The target is a catechol 2,3-dioxygenase-like lactoylglutathione lyase family enzyme.

Target sequence: MDWKLEVVIVPVSDVDRAKAFYADTLGFTVDTDHSAGDSFRVVQVTPPGSACSIVFGHGMGLSHTPGSLKGCQLVVSDIQAAHAHLEANGVANSGPQHFENGTMTPGPDPQDQDYGSFIFFDDPDGNTWAIQQVKRSAR

Starting nanobody, numbered sequentially along the chain: QLQLVESGGGLVQAGGSLRLSCTASGSTSGMGWFRQGPGKEREFVAYILVRDGTIYYADSVKGRFTISRDNAKNTLYLQMNSLKSEDTAVYYCAAVASGRTGKTVWGKGTRVTVSS

A model of the two together, with the target as the first chain:
Amino acid sequence: MDWKLEVVIVPVSDVDRAKAFYADTLGFTVDTDHSAGDSFRVVQVTPPGSACSIVFGHGMGLSHTPGSLKGCQLVVSDIQAAHAHLEANGVANSGPQHFENGTMTPGPDPQDQDYGSFIFFDDPDGNTWAIQQVKRSAR
Amino acid sequence: QLQLVESGGGLVQAGGSLRLSCTASGSTSGMGWFRQGPGKEREFVAYILVRDGTIYYADSVKGRFTISRDNAKNTLYLQMNSLKSEDTAVYYCAAVASGRTGKTVWGKGTRVTVSS
């Protein structure tokens, strides 16, 4: 079985604000933005390098509480660059964190291991994201 | 300019079936069906995202209607089964041209009348 996660729905209260955040602030590619009057809107954006996209909108026959998506994760090759990007764009975030003896501790992983360093941030509706570092390897 | 041409509307008895078609003259990033019943606002029916084929339906049509797209013909379909009198409406195809403009293009509509 070759399963692929294709799309994640992100529940938002303001589609324009969400688009600005994911596309303009985070740099996700806009695949589709379709409006039909005031009653229907669908926006699909894809993180660069990802096959999975996110979708948000209104009037699509879906009933989700805005901000209810928790714990989505992104992977980057350089957590310090990701932190600098969030800071430069005014995104409130945790700064780099790592686990040390079972406790989340400020700073990137001292051993610089894959999946050892984290940054947490929320979108404007309170949907939660984590970024983890996976270094570019000879894979 | 992107243009949309619908076809397949007509008169059908309740419980019957009908298939609507909509041909687009150019590339689209998403396409959908909307309808306007007598004395009602235009409402969402079904939508398909071209990137990956993700589909959405209004609750009122789930299980009865099927949206599909033939990429080679640039044609959108709506298979309508188990039709009810409340499905009577003018059905509109809508699409956005490839790109990120958000600009909607509408077809002229095709009338579906469901008789009891």
């Amino acid at each position: 079985m070759d399963w692929k996660l294709e799309v994640v729905i992100v529940p938002v209260s303001d589609v324009d604000r969400a688009k600005a955040f994911y596309a303009d602030t985070l740099g996700f590619t806009v695949d589709t933005d379709h409006s039909a009057g005031d009653s229907f809107r669908v926006v699909q954006v894809t993180p660069p390098g990802s096959a999975c996209s996110i979708v948000f909108g209104h009037g699509m026959g879906l009933s989700h509480t805005p901000g209810s998506l928790k714990g989505c994760q992104l992977v980057v090759s350089d957590i310090q660059a990701a932190h600098a990007h969030l800071e430069a764009n005014g995104v409130a975030n945790s700064g780099p964190q790592h686990f040390e003896n079972g406790t989340m501790t400020p700073g990137p992983d001292p051993q610089d291991q894959d999946y050892g360093s984290f940054i947490f941030f929320d979108d404007p509706d309170g949907n939660t994201w984590a970024i983890q570092q996976v270094k570019r390897s000879a894979r | 300019q992107l243009q949309l041409v619908e076809s397949g509307g007509g008169l059908v008895q309740a419980g019957g079936s009908l298939r609507l078609s909509c041909t687009a003259s150019g590339s689209t990033s998403g396409m959908g069906w909307f309808r306007q019943g007598p004395g009602k606002e235009r409402e969402f029916v079904a939508y398909i995202l071209v990137r990956d084929g993700t589909i959405y339906y209004a609750d009122s049509v789930k299980g009865r209607f099927t949206i599909s797209r033939d990429n080679a013909k640039n044609t959108l379909y709506l298979q309508m089964n188990s039709l009810k009198s409340e499905d009577t409406a003018v059905y509109y195809c809508a699409a956005v041209a490839s790109g990120r403009t958000g600009k909607t293009v509408w077809g002229k509509g095709t009338r579906v009348t469901v008789s009891s």

All structures and binding effects here are computed rather than measured.

Is the variant with T to E at position 104 worth synthesizing for tighter binding? The binder's T104 rests against target H34 and hydrogen-bonds to the backbone of target S35. Yes, likely so: predicted binding is far better, and this becomes the working design. E104 stays against H34 but loses the S35 bond, while binder K62 gains a hydrogen bond to the backbone of target G61. Glutamate may be a better partner for histidine, though the contacts hardly explain so large a gain.

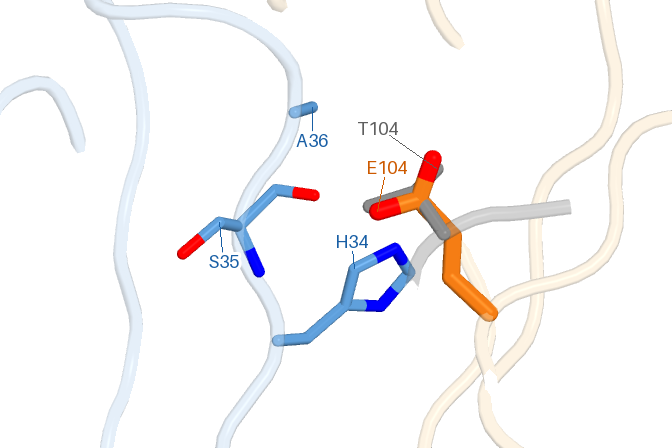
T to E at position 104, with the old side chain in gray, the new one in orange, and target H34, S35 and A36 in blue. These views use one predicted model apiece and draw its polar contacts as dashes; the text follows the consensus of the predictions, so the two can differ.

Is binding enhanced by D to S at position 52 together with G to Q at position 102? Binder D52 touches target V7 and hydrogen-bonds to target Q44, while G102 only grazes target D33. Yes, predicted binding is enhanced, and both substitutions are kept. S52 retains the Q44 bond, and Q102 lies against target T32 and bonds to the backbone on either side. Reaching this strand may help, as may removing an acid near target E6, but the effects can't be separated.

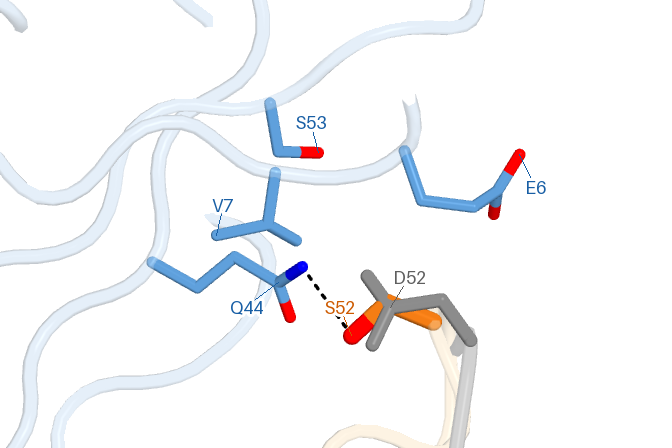
D to S at position 52, with target E6, V7, Q44 and S53.

Does pairing S to V at position 29 with A to Y at position 95 favor or disfavor binding? Binder S29 hydrogen-bonds with target D31 and T32, and A95 just brushes target H34. The pair is predicted to disfavor binding strongly and is dropped. V29 keeps the backbone bond to T32 but loses the bond to D31, and Y95 adds no real contact. Losing the serine hydroxyl or accommodating a bulky tyrosine could each be costly.

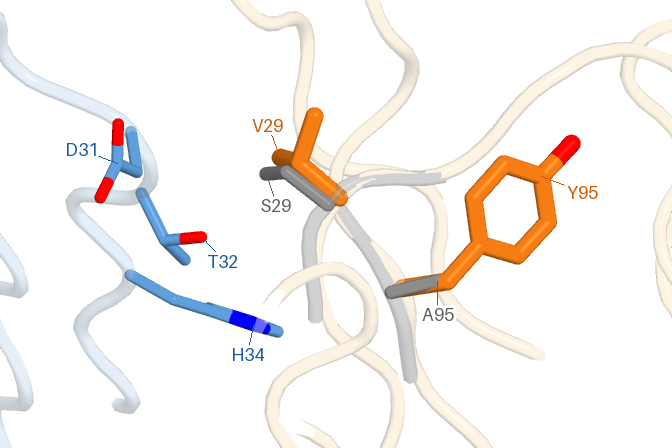
S to V at position 29 and A to Y at position 95, with target D31, T32 and H34.

Can Y to H at position 47 out-bind the working design? Binder Y47 hydrogen-bonds to target H34 and nestles against it, F40 and V42. No, it is predicted to fall far short, so tyrosine stays. H47 keeps the same partners, leaving the drop unexplained by contacts alone. Perhaps a smaller, more polar ring covers this largely hydrophobic patch less well.

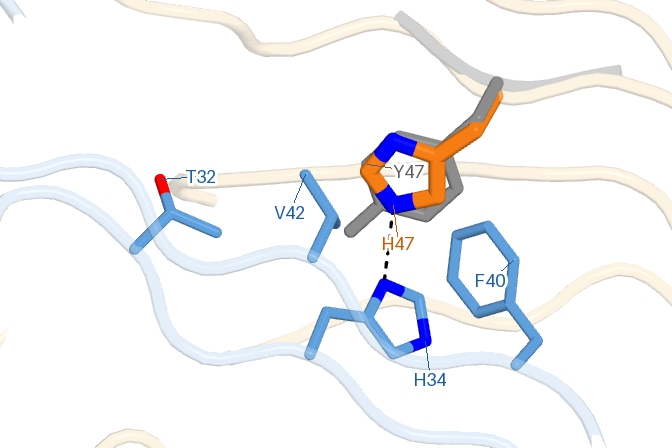
Y to H at position 47, with target T32, H34, F40 and V42.

Is Y to H at position 56 worth making? Binder Y56 lies against the target's hydrophobic I9, M60 and L62. No, it is expected to bind far worse and is set aside. The variant can't be placed reliably on the target, so its contacts are unknown. Histidine is plausibly too polar for these neighbors.

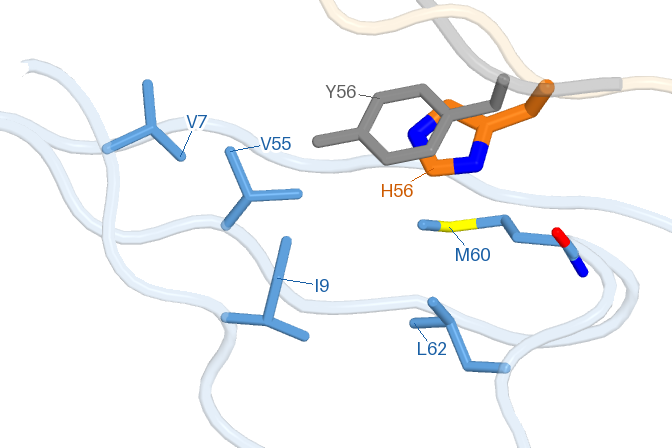
Y to H at position 56, with target V7, I9, V55, M60 and L62.

Does I to T at position 55 enhance binding? Binder I55 makes no consistent contact with the target. Yes, computed binding improves, and T55 joins the working design. Threonine has no consistent contact either, so the interface offers no explanation. An indirect effect on the binder's loop is possible.

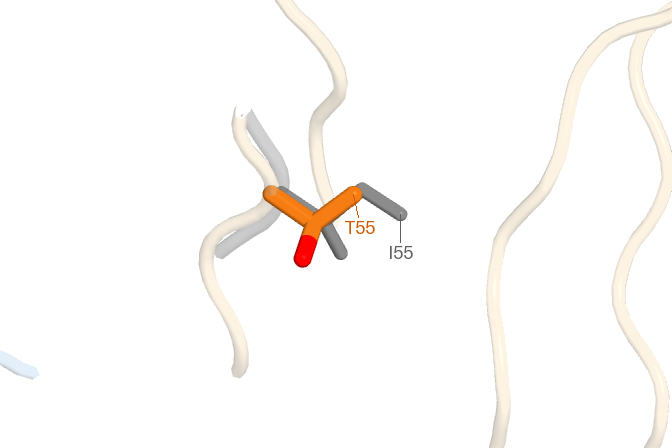
I to T at position 55, with no target residue close enough to draw.

Does T to S at position 54 favor or disfavor binding? Binder T54 leans on target V7. It is predicted to do neither, and the working design keeps threonine. Serine, a methyl group smaller, only skims V7, which suggests that this contact contributes little.

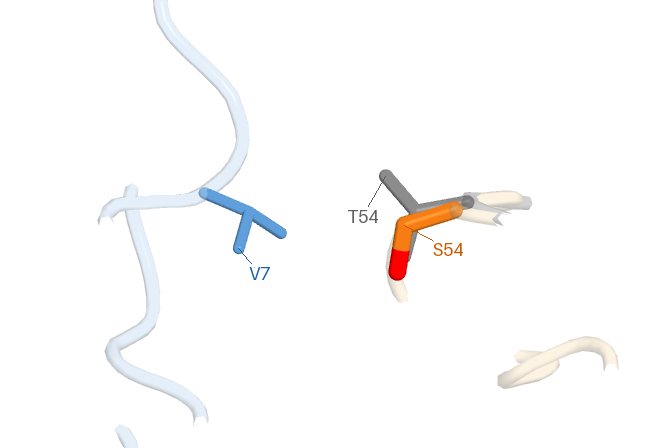
T to S at position 54, with target V7.

Can T to S at position 54 plus Q to L at position 102 beat the working design? Binder T54 touches target V7, while Q102 meets target T32 and hydrogen-bonds to the backbone of D33. No, the variant falls short in the prediction and is dropped. S54 again skims V7, and L102 still touches T32 but loses the D33 bond. Binder S29 also loses its backbone bond to T32. Since S54 alone looks neutral, leucine is the likely cause, perhaps because its side chain cannot hydrogen-bond.

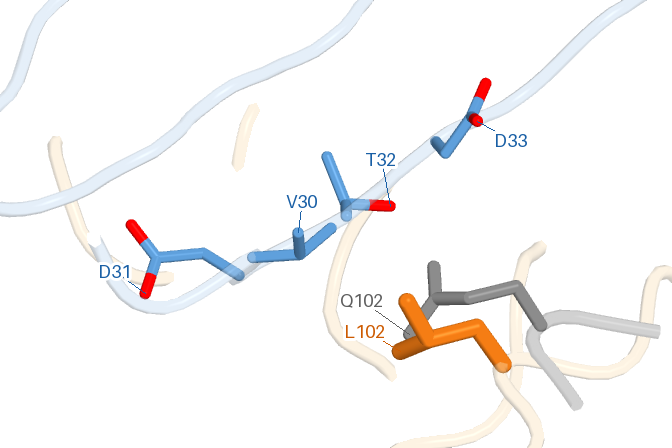
Q to L at position 102, with target V30, D31, T32 and D33.

Would S to Y at position 29 be worth synthesizing? In the working design, S29 sits against target T32, hydrogen-bonding through both backbone and side chain. No, predicted binding is far worse, and serine stays. No dependable bound structure emerges, but a large ring may simply not fit where serine approaches the target strand so closely.

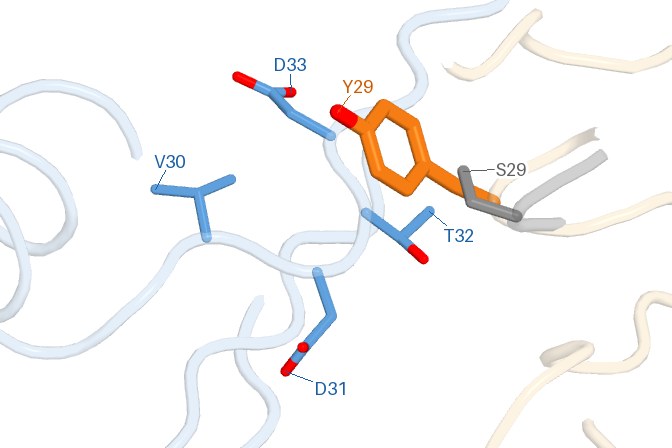
S to Y at position 29, laid onto the working design's pose, with target V30, D31, T32 and D33.

Is binding enhanced by A to Y at position 95 with Q to S at position 102? Binder A95 scarcely reaches target H34, while Q102 engages target T32 and the D33 backbone. No, modelled binding is diminished, and neither substitution is kept. Y95 still only brushes H34, and S102 loses both the T32 contact and the D33 bond. Serine may be too short to reach the strand, though tyrosine could share the blame.

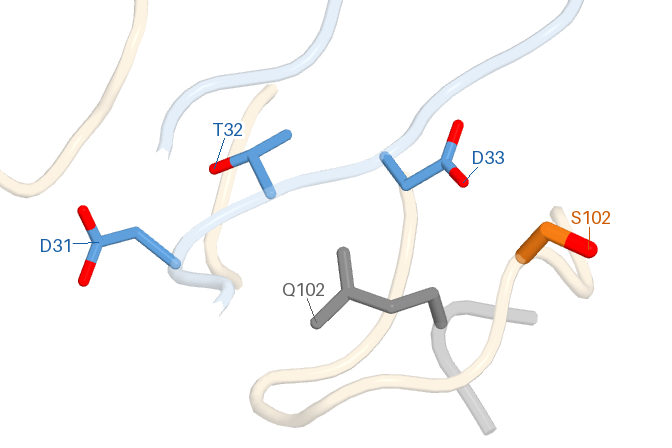
Q to S at position 102, with target D31, T32 and D33.

How do L to I at position 49 and R to V at position 51 affect binding? Binder L49 contacts target T32, V42, Q44 and V55. Binder R51 forms a salt bridge with target D31, lies along Q44, and hydrogen-bonds to T46 and S53. The pair strongly disfavors predicted binding and is discarded. I49 loses V42 and V55, while V51 merely grazes D31 and Q44. Losing arginine's charge and reach probably hurts, and isoleucine's different branching may too.

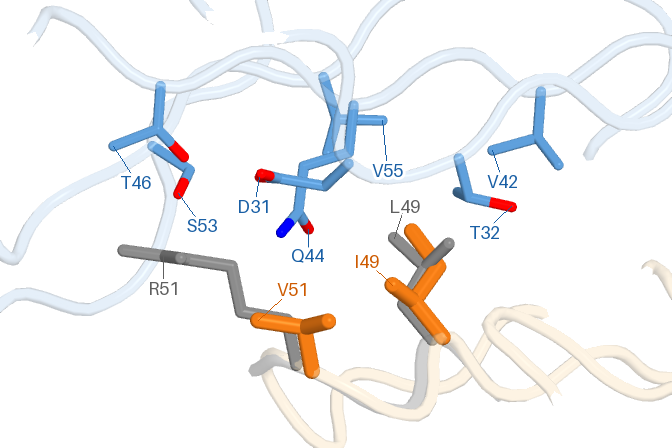
L to I at position 49 and R to V at position 51, with target D31, T32, V42, Q44, T46, S53 and V55.

Can Y to F at position 56 out-bind the working design? Binder Y56 covers target I9, M60 and L62. No, the prediction is a tie, so tyrosine remains. F56 keeps those partners and adds target V55, while binder T54 slips off target V7. Set beside the histidine variant, this suggests that a hydrophobic ring matters here and the hydroxyl is dispensable.

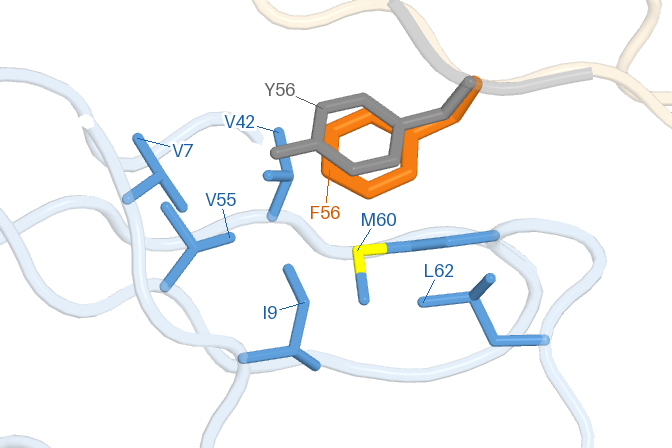
Y to F at position 56, with target V7, I9, V42, V55, M60 and L62.

Is S to D at position 52 with Y to I at position 56 worth making? Binder S52 hydrogen-bonds to target Q44, and Y56 spans target I9, M60 and L62. No, the variant is expected to bind worse and is left behind. D52 keeps the Q44 bond but puts a negative charge near target E6, and I56 reaches only M60. Charge repulsion and poorer hydrophobic coverage could both contribute.

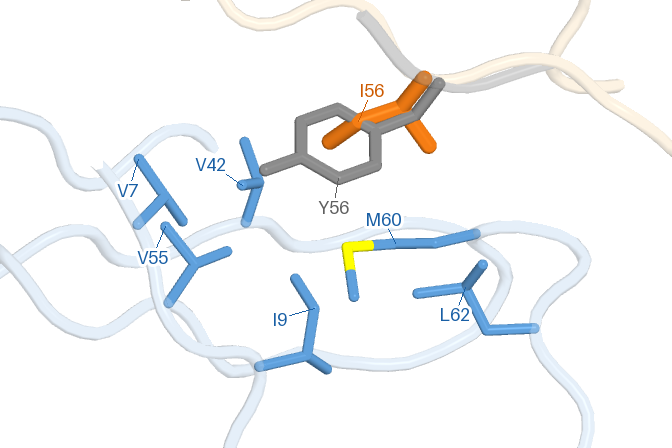
Y to I at position 56, with target V7, I9, V42, V55, M60 and L62.

Does S to V at position 52 plus T to V at position 54 enhance binding? Binder S52 bonds to target Q44, and T54 rests on target V7. No, predicted binding is diminished, and the working design stands. Both valines touch V7, but the Q44 bond disappears and binder L49 loses contact with target V42 and V55. Extra hydrophobic surface here may not make up for those losses.

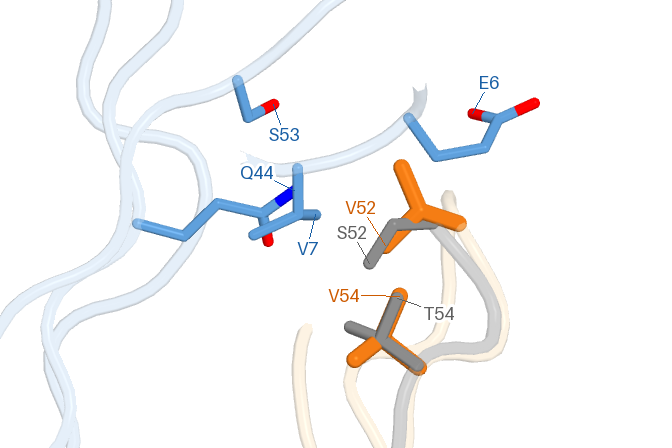
S to V at position 52 and T to V at position 54, with target E6, V7, Q44 and S53.

Can Y to W at position 47 with R to N at position 51 beat the working design? Binder Y47 sits against target H34, F40 and V42, while R51 engages target D31, Q44, T46 and S53. No, it is predicted to fall far short and is dropped. Its placement is too uncertain to read contacts from. Tryptophan may be too bulky, and asparagine is short and cannot form the salt bridge.

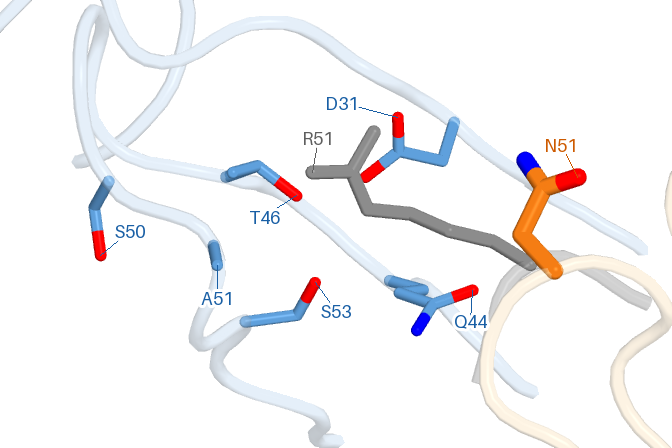
R to N at position 51, laid onto the working design's pose, with target D31, Q44, T46, S50, A51 and S53.

The best design in the series carries D to S at position 52, I to T at position 55, G to Q at position 102 and T to E at position 104. It is predicted to bind far better than the start, with a confidently modelled interface.

Final sequence: QLQLVESGGGLVQAGGSLRLSCTASGSTSGMGWFRQGPGKEREFVAYILVRSGTTYYADSVKGRFTISRDNAKNTLYLQMNSLKSEDTAVYYCAAVASGRTQKEVWGKGTRVTVSS

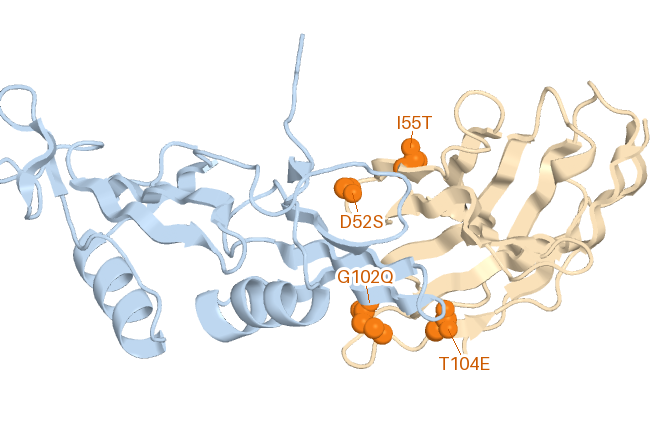
The whole final complex, with the target in pale blue, the binder in pale orange, and side chains that differ from the start as orange spheres.

The predictions favor a binder that combines hydrophobic coverage with polar contacts to the target's strands. For coverage, that means tyrosine at position 47 against target H34, F40 and V42, and tyrosine or phenylalanine at 56 against target I9, M60 and L62. Leucine at 49 probably helps too. Binder F34, F44, V96 and W106 also line the interface, but are untested.

Among polar residues, the clearest gain comes from glutamate at 104, which hydrogen-bonds to target H34 in the final model. The predictions also favor serine at 29 and glutamine at 102 along target T32 and D33, arginine at 51 facing target D31, and serine at 52 beside target Q44, though much of that evidence comes from paired substitutions. Threonine at 55 helps for unclear reasons, and position 54 accepts threonine or serine.

The predictions argue most directly against histidine at 47 or 56 and tyrosine at 29. Less directly, they warn against shortening the side chain at 51, giving up hydrogen bonds at 29, 52 or 102, and placing an acid at 52 beside target E6.